# Side-chain requirements of a minibinder against 8-oxo-dGTP diphosphatase

A glycine in an exposed strand marks the site considered here on 8-oxo-dGTP diphosphatase from Actinomycetes. Having no side chain, it lets a helix lie close to the target's backbone, with arginines and hydrophobic residues nearby.

The target sequence is: MRTERVSGNGQDRREPRVVVGAAIIMDGRVLACARSAPPEVAGRWEFPGGKVEPGEIETDALVRECAEELGVRVEIGARLGRDVRMAHGRSVLRVYLARLLHGDEPKALEHSELRWLSAAELDTVPWLPADVPIVAALRPLLASA

The starting design, a 63-residue helical minibinder, is: MKLSKKAWNAIFALSQLALKKGIPEDFEVYLKKLLKAYKSNKGNDKAFLEMVKKAMEEIKKKQ

Folding the sequences together gives this model.
């Protein structure tokens, strides 16, 4: 899950933790995922992903998280947007473009709802604050036409 | 005008190459130019794919 639970006091390091997210695009729509937990973010929407584990390559973490959260295999492309500092300032969000492997269909294994959003629909869900700048960066790619 | 499947796949291939070469800044520059051109050309896939091919060749030359 992408929610950071702060437990370290005085253990903060100089480098922020990385949380990765996937902007999975298909047929001019991006996959948005509604959080089911914890209660303070339940019902807010995000790009699927999670924390990068120690020693893990960021793109491998994203492949792993998509398998765990959605049951799908993905190909990872370039970064979308820039690093976004998350709520407690101890983590940054990095979102990558992604594409489903042929035939894979996402399942809501951890989220309460999945939705494919067109450009016109991007503002119809309440995005988590960290995802808002990424949604802005994504809009031209969905609305190019 | 929505990106065609062919146009999207070409953009994604370019993004994969940019990621592999470790130059994500170049991808964003190419993306902006490509999207502007696609709109100006009324979604002409043939012209677009040729532009993406040239962008990929430019990125491959970077060391």
């Amino acid at each position: 899950m992408r929610t950071e639970r702060v437990s370290g006091n005085g253990q903060d390091r100089r480098e922020p933790r990385v949380v990765v997210g996937a902007a999975i695009i298909m047929d001019g729509r991006v996959l948005a995922c509604a959080r089911s937990a914890p209660p303070e973010v339940a019902g807010r929407w995000e790009f699927p992903g999670g924390k990068v584990e120690p020693g893990e390559i960021e793109t491998d973490a994203l492949v792993r998280e998509c398998a765990e959260e959605l049951g799908v295999r993905v190909e990872i492309g370039a970064r979308l947007g820039r690093d976004v500092r998350m709520a407690h300032g101890r983590s940054v969000l990095r979102v990558y473009l992604a594409r489903l492997l042929h035939g894979d269909e996402p399942k809501a294994l951890e989220h309460s709802e999945l939705r494919w959003l067109s450009a016109a629909e991007l503002d119809t869900v309440p995005w988590l604050p960290a995802d808002v700048p990424i949604v802005a960066a994504l809009r031209p790619l969905l609305a190019s036409a | 005008m929505k990106l065609s499947k062919k146009a999207w796949n070409a953009i994604f291939a370019l993004s994969q190459l940019a990621l592999k070469k470790g130059i994500p800044e170049d991808f964003e520059v190419y993306l902006k130019k490509l999207l502007k051109a696609y709109k100006s050309n009324k979604g002409n896939d043939k012209a677009f794919l040729e532009m993406v091919k040239k962008a990929m060749e430019e990125i491959k030359k970077k060391q």

All structures and effects on binding described here are computed, not measured. Each mutant is made from the best binder so far, called the parent, and is compared with it. Mutations are carried forward only when they improve the prediction.

## The N-terminal loop and the strand-facing surface

Relative to the starting parent, Lys2Val with Asn9Phe gives a poorer predicted binder. In the binder's N-terminal loop, Lys2 hydrogen-bonds to the backbone of target Asp27, while Asn9 on helix 1 bonds to target Arg99. Neither nonpolar replacement can make these bonds, and a new salt bridge from binder Lys5 to target Asp27 apparently does not compensate.

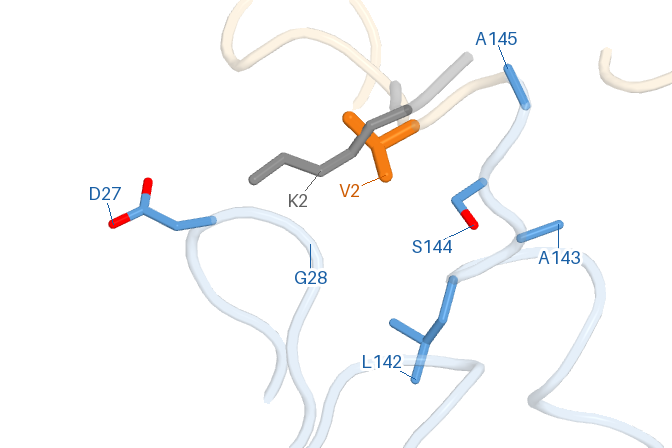
Lys2Val near target Asp27, Ala143 and Ser144, with the old side chain in gray, the new one in orange and target residues in blue. Each close-up shows one of several predicted models, with close polar atoms joined by dashes; only those that persist from model to model count as bonds in the text.

For Lys2Arg with Ser15Ile, the prediction is a large setback, and the mutant cannot be placed reliably on the target. The parent's Ser15, on helix 1, lies against target Gly77 and Ala78 and hydrogen-bonds to the latter's backbone. Isoleucine lacks the hydroxyl and probably crowds the strand, although its effect is not separated from that of the arginine.

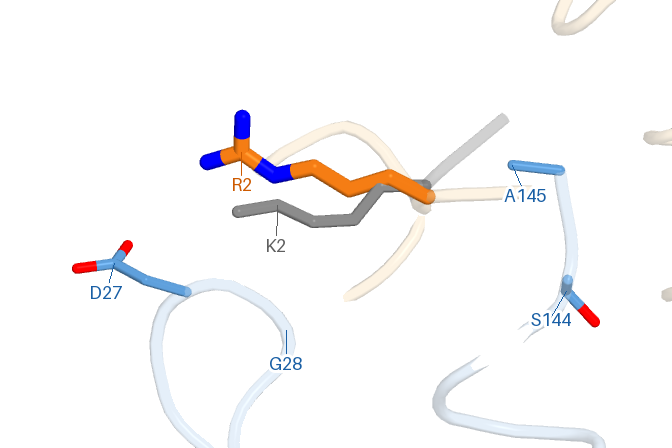
Lys2Arg laid onto the parent's pose, beside target Asp27 and Ser144.

With Phe12Leu and Phe27Tyr in place, the target is predicted to be engaged far worse, and no dependable complex emerges. Binder Phe12 normally covers target Glu75 to Gly77 and Leu97 to Arg99, while Phe27, on helix 2, rests on target Ala78 and Leu97. Leucine may cover too little of this surface, and tyrosine may push a hydroxyl into nonpolar surroundings.

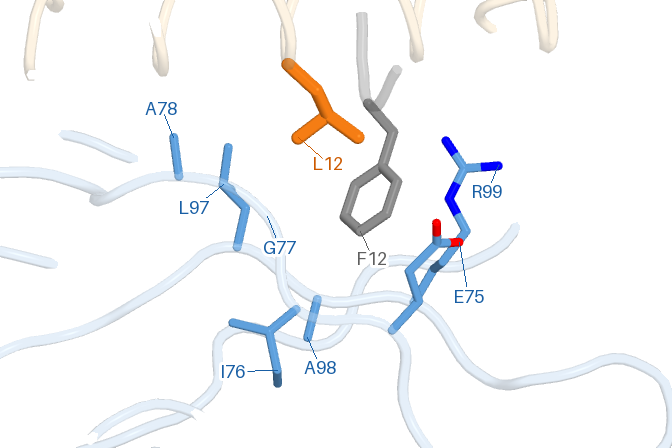
Phe12Leu against target Glu75 to Ala78 and Leu97 to Arg99.

Following Ile11Val, Leu19Lys and Phe27Lys, predicted binding is sharply reduced, leaving the binder's position uncertain. In the parent, Ile11 meets target Leu141, Leu19 meets target Ile76 and Gly77, and Phe27 meets target Ala78 and Leu97. Shortening the first and charging the others plausibly undoes much of the hydrophobic packing.

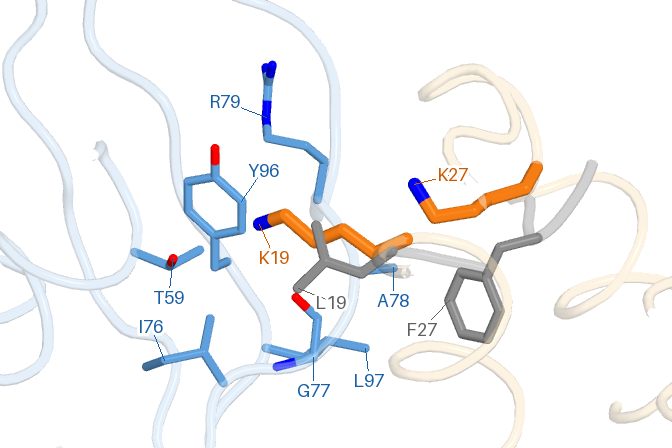
Leu19Lys and Phe27Lys superimposed on the parent's pose, near target Ile76, Ala78 and Leu97.

Compared with the parent, Met1Tyr with Ser15Val makes a much poorer predicted binder, with no trustworthy placement. Binder Met1 originally touches target Ala145 and shares a backbone hydrogen bond with it, a bond that needs no particular side chain. Valine at binder position 15 is the likelier cause, since it puts a branched group where a hydroxyl bonded to the strand.

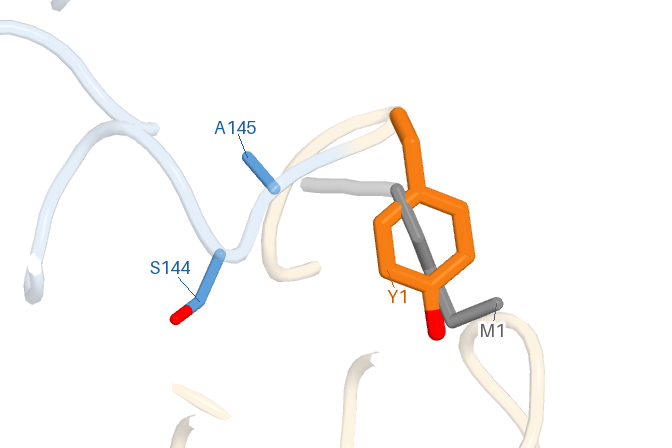
Met1Tyr beside target Ser144 and Ala145.

Lys2Leu, Asn9Trp and Tyr38Asn together amount to a large computed setback. Binder position 2 trades its bond to target Asp27 for a backbone bond to target Ser144, and Trp9 leans on target Arg99 without hydrogen-bonding. Binder position 38 loses a marginal contact with target Ser144, and Leu19 leaves target Ile76. These modest changes do not clearly explain so large a decline.

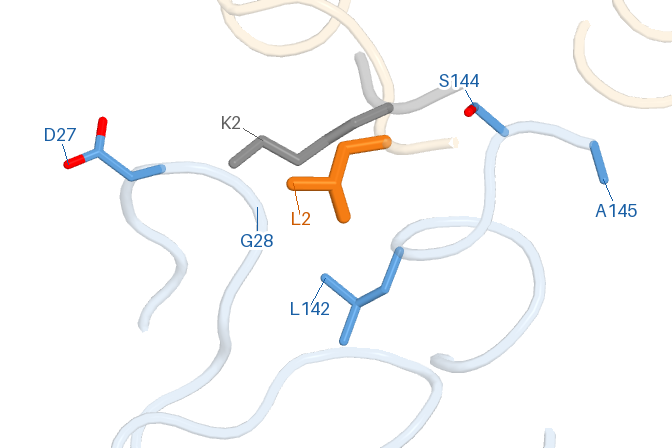
Lys2Leu among target Asp27, Gly28 and Ser144.

## Helix 2 and the flanking arginines

With Pro24Asp, Glu25Asn and Glu28Asn in place, the modelled binder engages the target better than the parent does. None of these helix 2 positions previously held a stable contact. Asp24 now lies against target Ala78 and Arg79, and Asn25 grazes the same arginine. Asn28 hydrogen-bonds to the backbone of target Arg79 and Gly81 while resting on Leu80 between them.

A short amide suits exposed loop backbone because it can both donate and accept hydrogen bonds, although the gain cannot be assigned to any one mutation. All three are carried forward in the new parent.

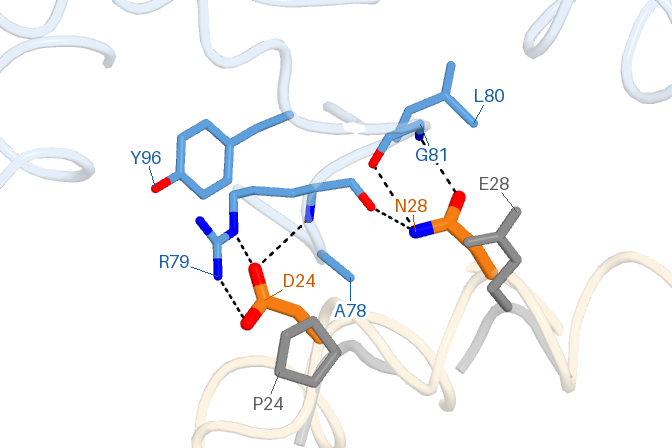
Glu28Asn and Pro24Asp along target Ala78 to Gly81.

Following Asn9Asp and Asp24Glu, predicted binding is essentially unaltered. Binder Asp9 turns the hydrogen bond with target Arg99 into a salt bridge, and Glu24 keeps its predecessor's packing while bonding to the backbone of target Arg79. Both acids appear compatible with the arginines, but neither is retained.

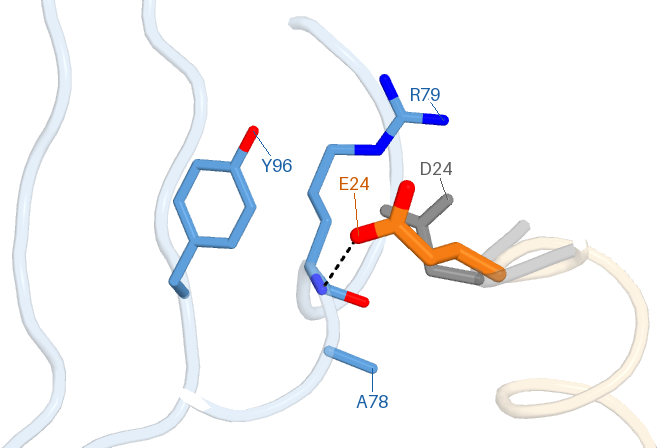
Asp24Glu beside target Ala78, Arg79 and Tyr96.

Relative to the parent, Met1Ser, Phe12Lys and Gln16His yield a far poorer predicted binder that finds no convincing position. The parent's Met1 bonds through its backbone to target Ser144, and its Gln16 only skims the strands. Phe12 has much more packing to lose, so replacing its ring with a flexible, charged chain is the most plausible cause.

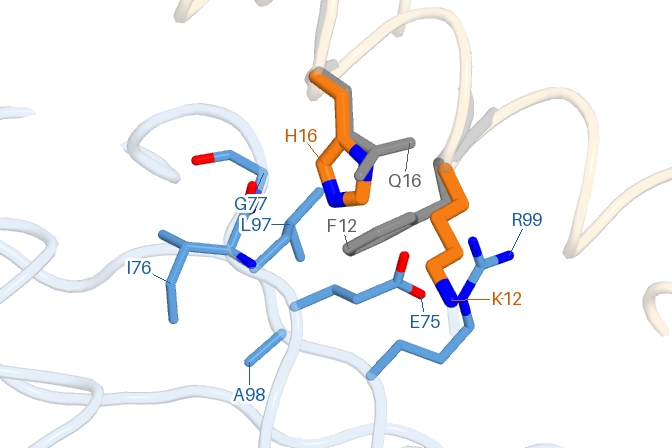
Phe12Lys and Gln16His laid onto the parent's pose, over target Glu75, Gly77 and Arg99.

The predicted result of Gln16Glu with Leu35Phe is a large setback. Binder Glu16 gains a salt bridge with target Arg99 but approaches the like charge of target Glu75. On helix 2, Phe35 meets target Leu141 and Ser144, where leucine met Pro140 and Leu141, and binder Asn28 loses its bond to target Arg79. Repulsion and added bulk may both disturb the seating of the helices.

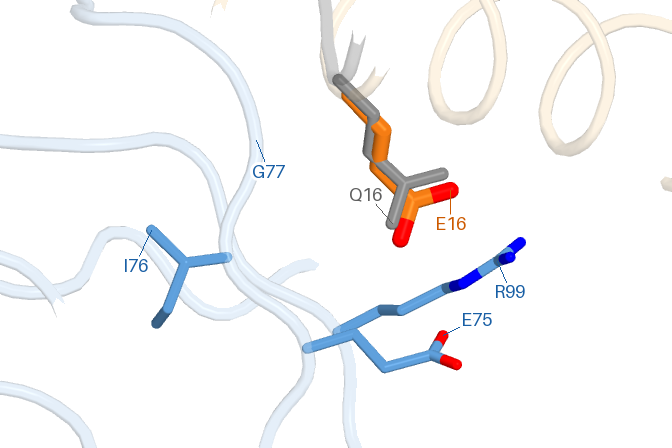
Gln16Glu near target Glu75 and Arg99.

With Asn28Gln and Leu35Ala in place, computed engagement is far worse. Binder Gln28 touches target Ala137 and no longer bonds to the loop backbone, suggesting that the reach of the amide matters. Ala35 scarcely reaches target Pro140 and Leu141, which leucine covered, and binder Lys2 comes near the like charge of target Arg29.

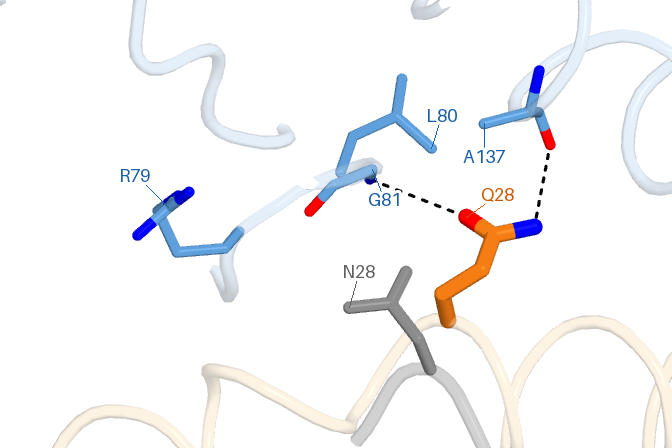
Asn28Gln with target Arg79 to Gly81 and Ala137.

## Helix 1 along the target strands

Following Ser15Gln, Asn25Val and Phe27Trp, predicted binding falls steeply and no reliable arrangement is found. The parent's Asn25 makes little contact, but its Ser15 and Phe27 both lie against target Ala78. Enlarging both probably holds the binder away from the strand, where its residue 15 hydrogen-bonds through side chain and backbone alike.

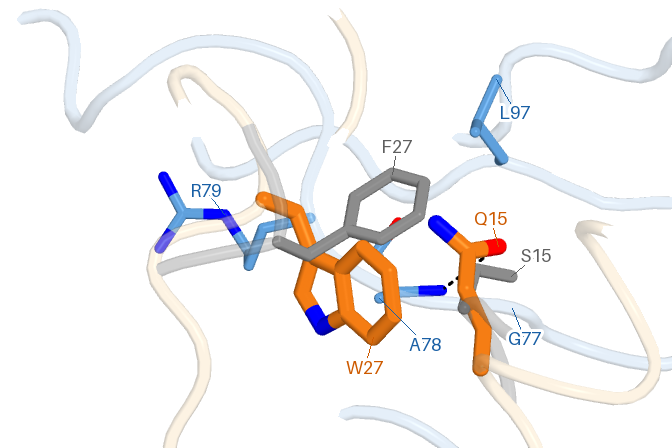
Ser15Gln and Phe27Trp around target Gly77, Ala78 and Leu97.

Set against the parent, Trp8Phe with Asn9Asp gives an equivalent predicted binder. The smaller ring at binder position 8 still rests on target Ile25, and Asp9 again pairs with target Arg99. Preserving the character of each contact seems sufficient here, and the parent stays unchanged.

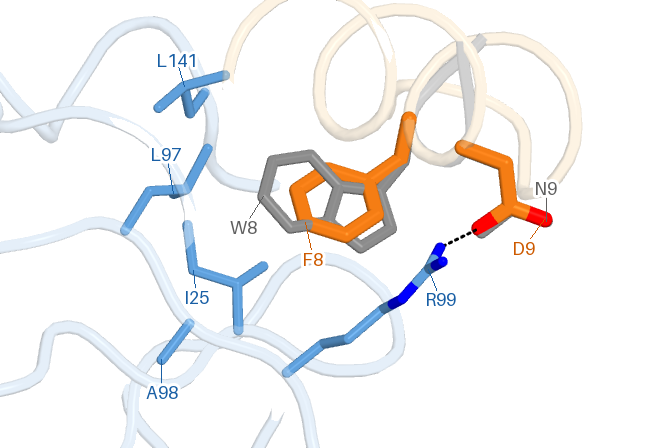
Trp8Phe and Asn9Asp facing target Ile25, Arg99 and Leu141.

For Asn9Trp, Leu19His and Asn28His, the computed outcome is a severe setback. Binder Trp9 again replaces a hydrogen bond to target Arg99 with packing. His19 stays against target Thr59, Gly77 and Tyr96 but exchanges Ile76 for Ala78, while His28 keeps the bond to target Arg79 and loses that to Gly81. Several partial losses may be adding up.

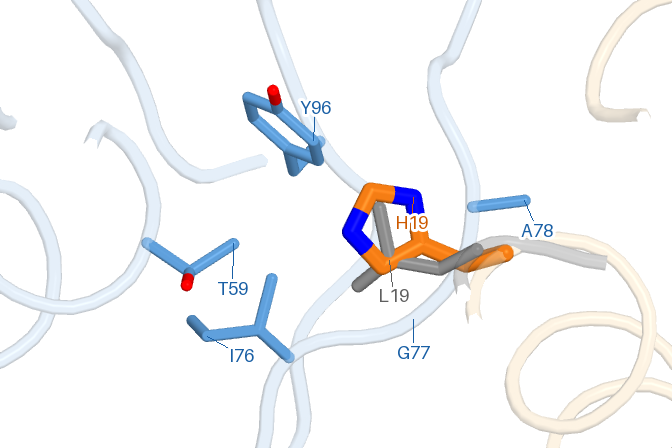
Leu19His among target Thr59, Ile76 and Tyr96.

With Leu3Ile and Gln16Asn in place, the target is expected to be engaged less well. Binder Ile3 contacts target Leu141 as leucine did, and Asn16 gains a hydrogen bond to the backbone of target Ile76, which glutamine only brushed. The contacts do not account for the decline.

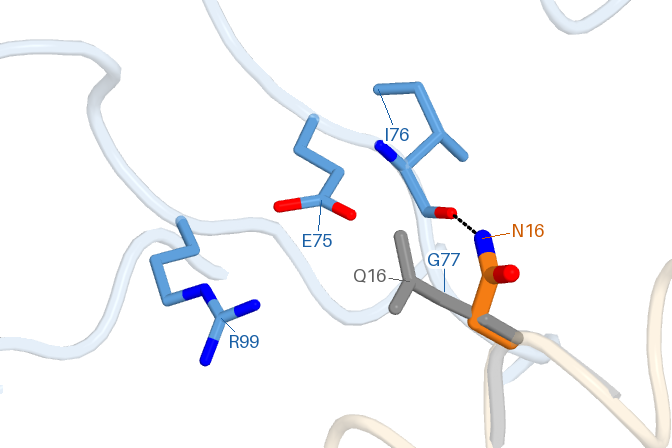
Gln16Asn beside target Glu75, Ile76 and Arg99.

## The target's C-terminal segment and the Arg79 loop

Following Leu3Met, Phe27Met and Asn28Leu, modelled binding is greatly reduced. Neither methionine holds a lasting contact, so binder position 3 releases target Leu141 and position 27 releases target Ala78 and Leu97. Leu28 has no polar group to offer the loop backbone. Binder Ile11 and Leu31 also leave target Leu141, and Leu35 leaves target Pro140, suggesting a general loosening.

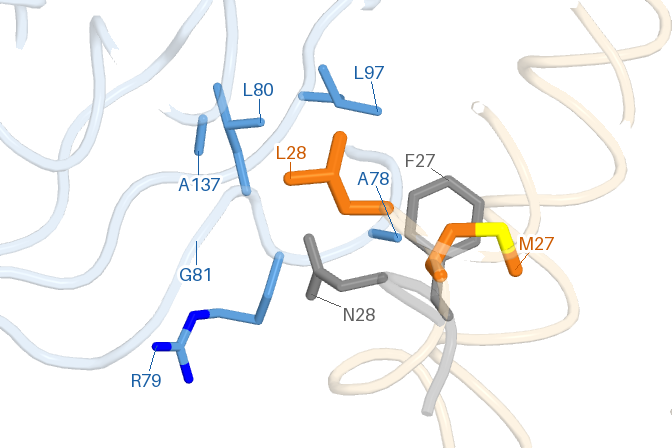
Asn28Leu and Phe27Met near target Ala78, Leu80 and Leu97.

Relative to the parent, Lys2Arg, Asp24Tyr and Leu31Asp make a much poorer predicted binder. Arg2 gives up the packing on target Asp27 and Ala143, and Tyr24 only grazes target Arg79. Target Leu141 loses its contacts with binder positions 3, 11 and 31, and binder Ser15 loses its backbone-to-backbone bond with target Ala78. A carboxylate within this hydrophobic cluster is a likely contributor.

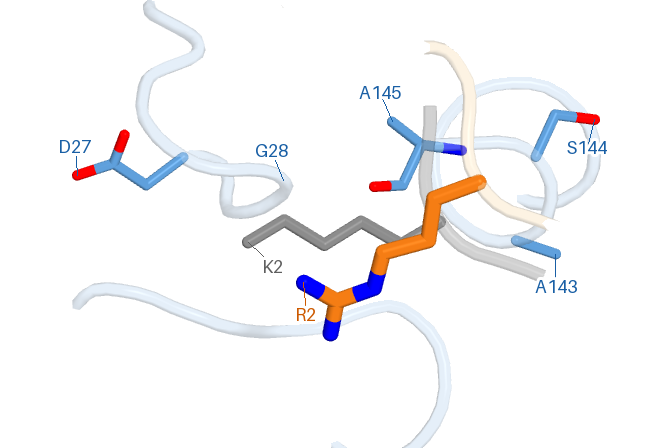
Lys2Arg near target Asp27, Ala143 and Ser144.

Leu3Gln with Ser15Pro is a large predicted setback, leaving the bound geometry unresolved. Glutamine puts a polar group where binder Leu3 met target Leu141. Proline has neither serine's hydroxyl nor a backbone amide hydrogen, so it would be expected to disrupt bonding to target Ala78 and may also bend helix 1.

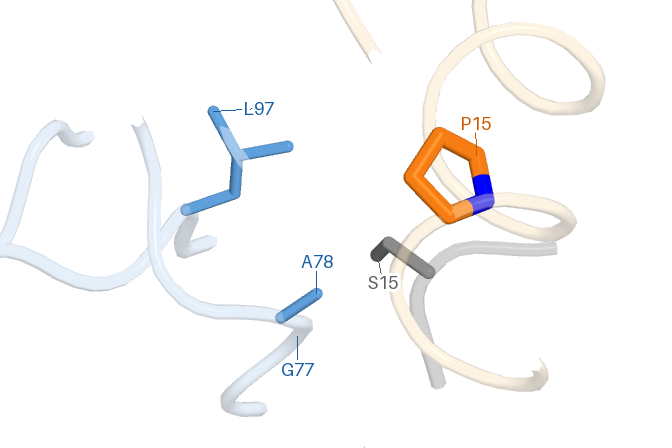
Ser15Pro overlaid on the parent's pose, beside target Gly77, Ala78 and Leu97.

With Met1Tyr and Asn25Asp in place, the target is predicted to be engaged better, and both mutations are kept. Binder Tyr1 still bonds through its backbone to target Ser144 and adds a side-chain hydrogen bond to the backbone of target Pro140. Asp25 turns a glancing contact with target Arg79 into a salt bridge. Either or both may supply the gain. That Tyr1 is accommodated here also points to Ser15Val as the problem in their earlier pairing, although the parent differed.

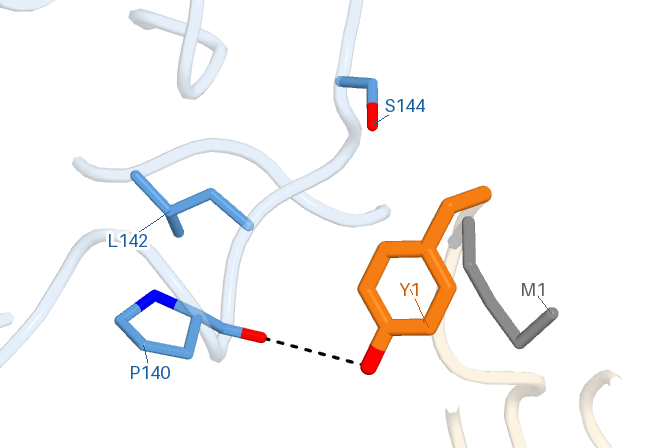
Met1Tyr beside target Pro140, Leu142 and Ser144.

## The interface as a whole

This last mutant is the best design overall, with a confidently modelled interface and better predicted binding than the start. It carries Met1Tyr, Pro24Asp, Glu25Asp (by way of asparagine) and Glu28Asn.

Its sequence is: YKLSKKAWNAIFALSQLALKKGIDDDFNVYLKKLLKAYKSNKGNDKAFLEMVKKAMEEIKKKQ

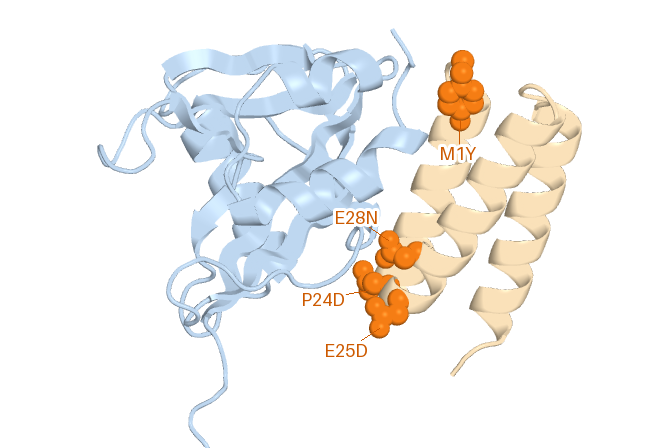
The final complex, with the target in pale blue, the binder in pale orange and side chains that differ from the start as orange spheres.

The predictions favor a binder that lies close against target Gly77 and Ala78, with a small hydrogen-bonding serine at position 15 surrounded by Phe12, Leu19 and Phe27. They also favor aliphatic side chains at binder positions 3, 11, 31 and 35 around target Leu141, and accept either tryptophan or phenylalanine at position 8 against target Ile25.

At the margins, the favored contacts are polar. Binder Asn28 reaches the backbone of target Arg79 and Gly81, acids at positions 24 and 25 sit beside target Arg79, asparagine or aspartate at position 9 faces target Arg99, and Tyr1 bonds to target Pro140.

The designs predicted to fare worst include those with a larger residue or proline at binder position 15, a charge at 12, 19, 27 or 31, a change of size at 12, 27 or 35, or a replacement for Asn28. Because every mutant combines several mutations, these preferences remain inferences about individual positions. Taken together, they favor adding polar contacts at the edge of the site while leaving the close central packing intact.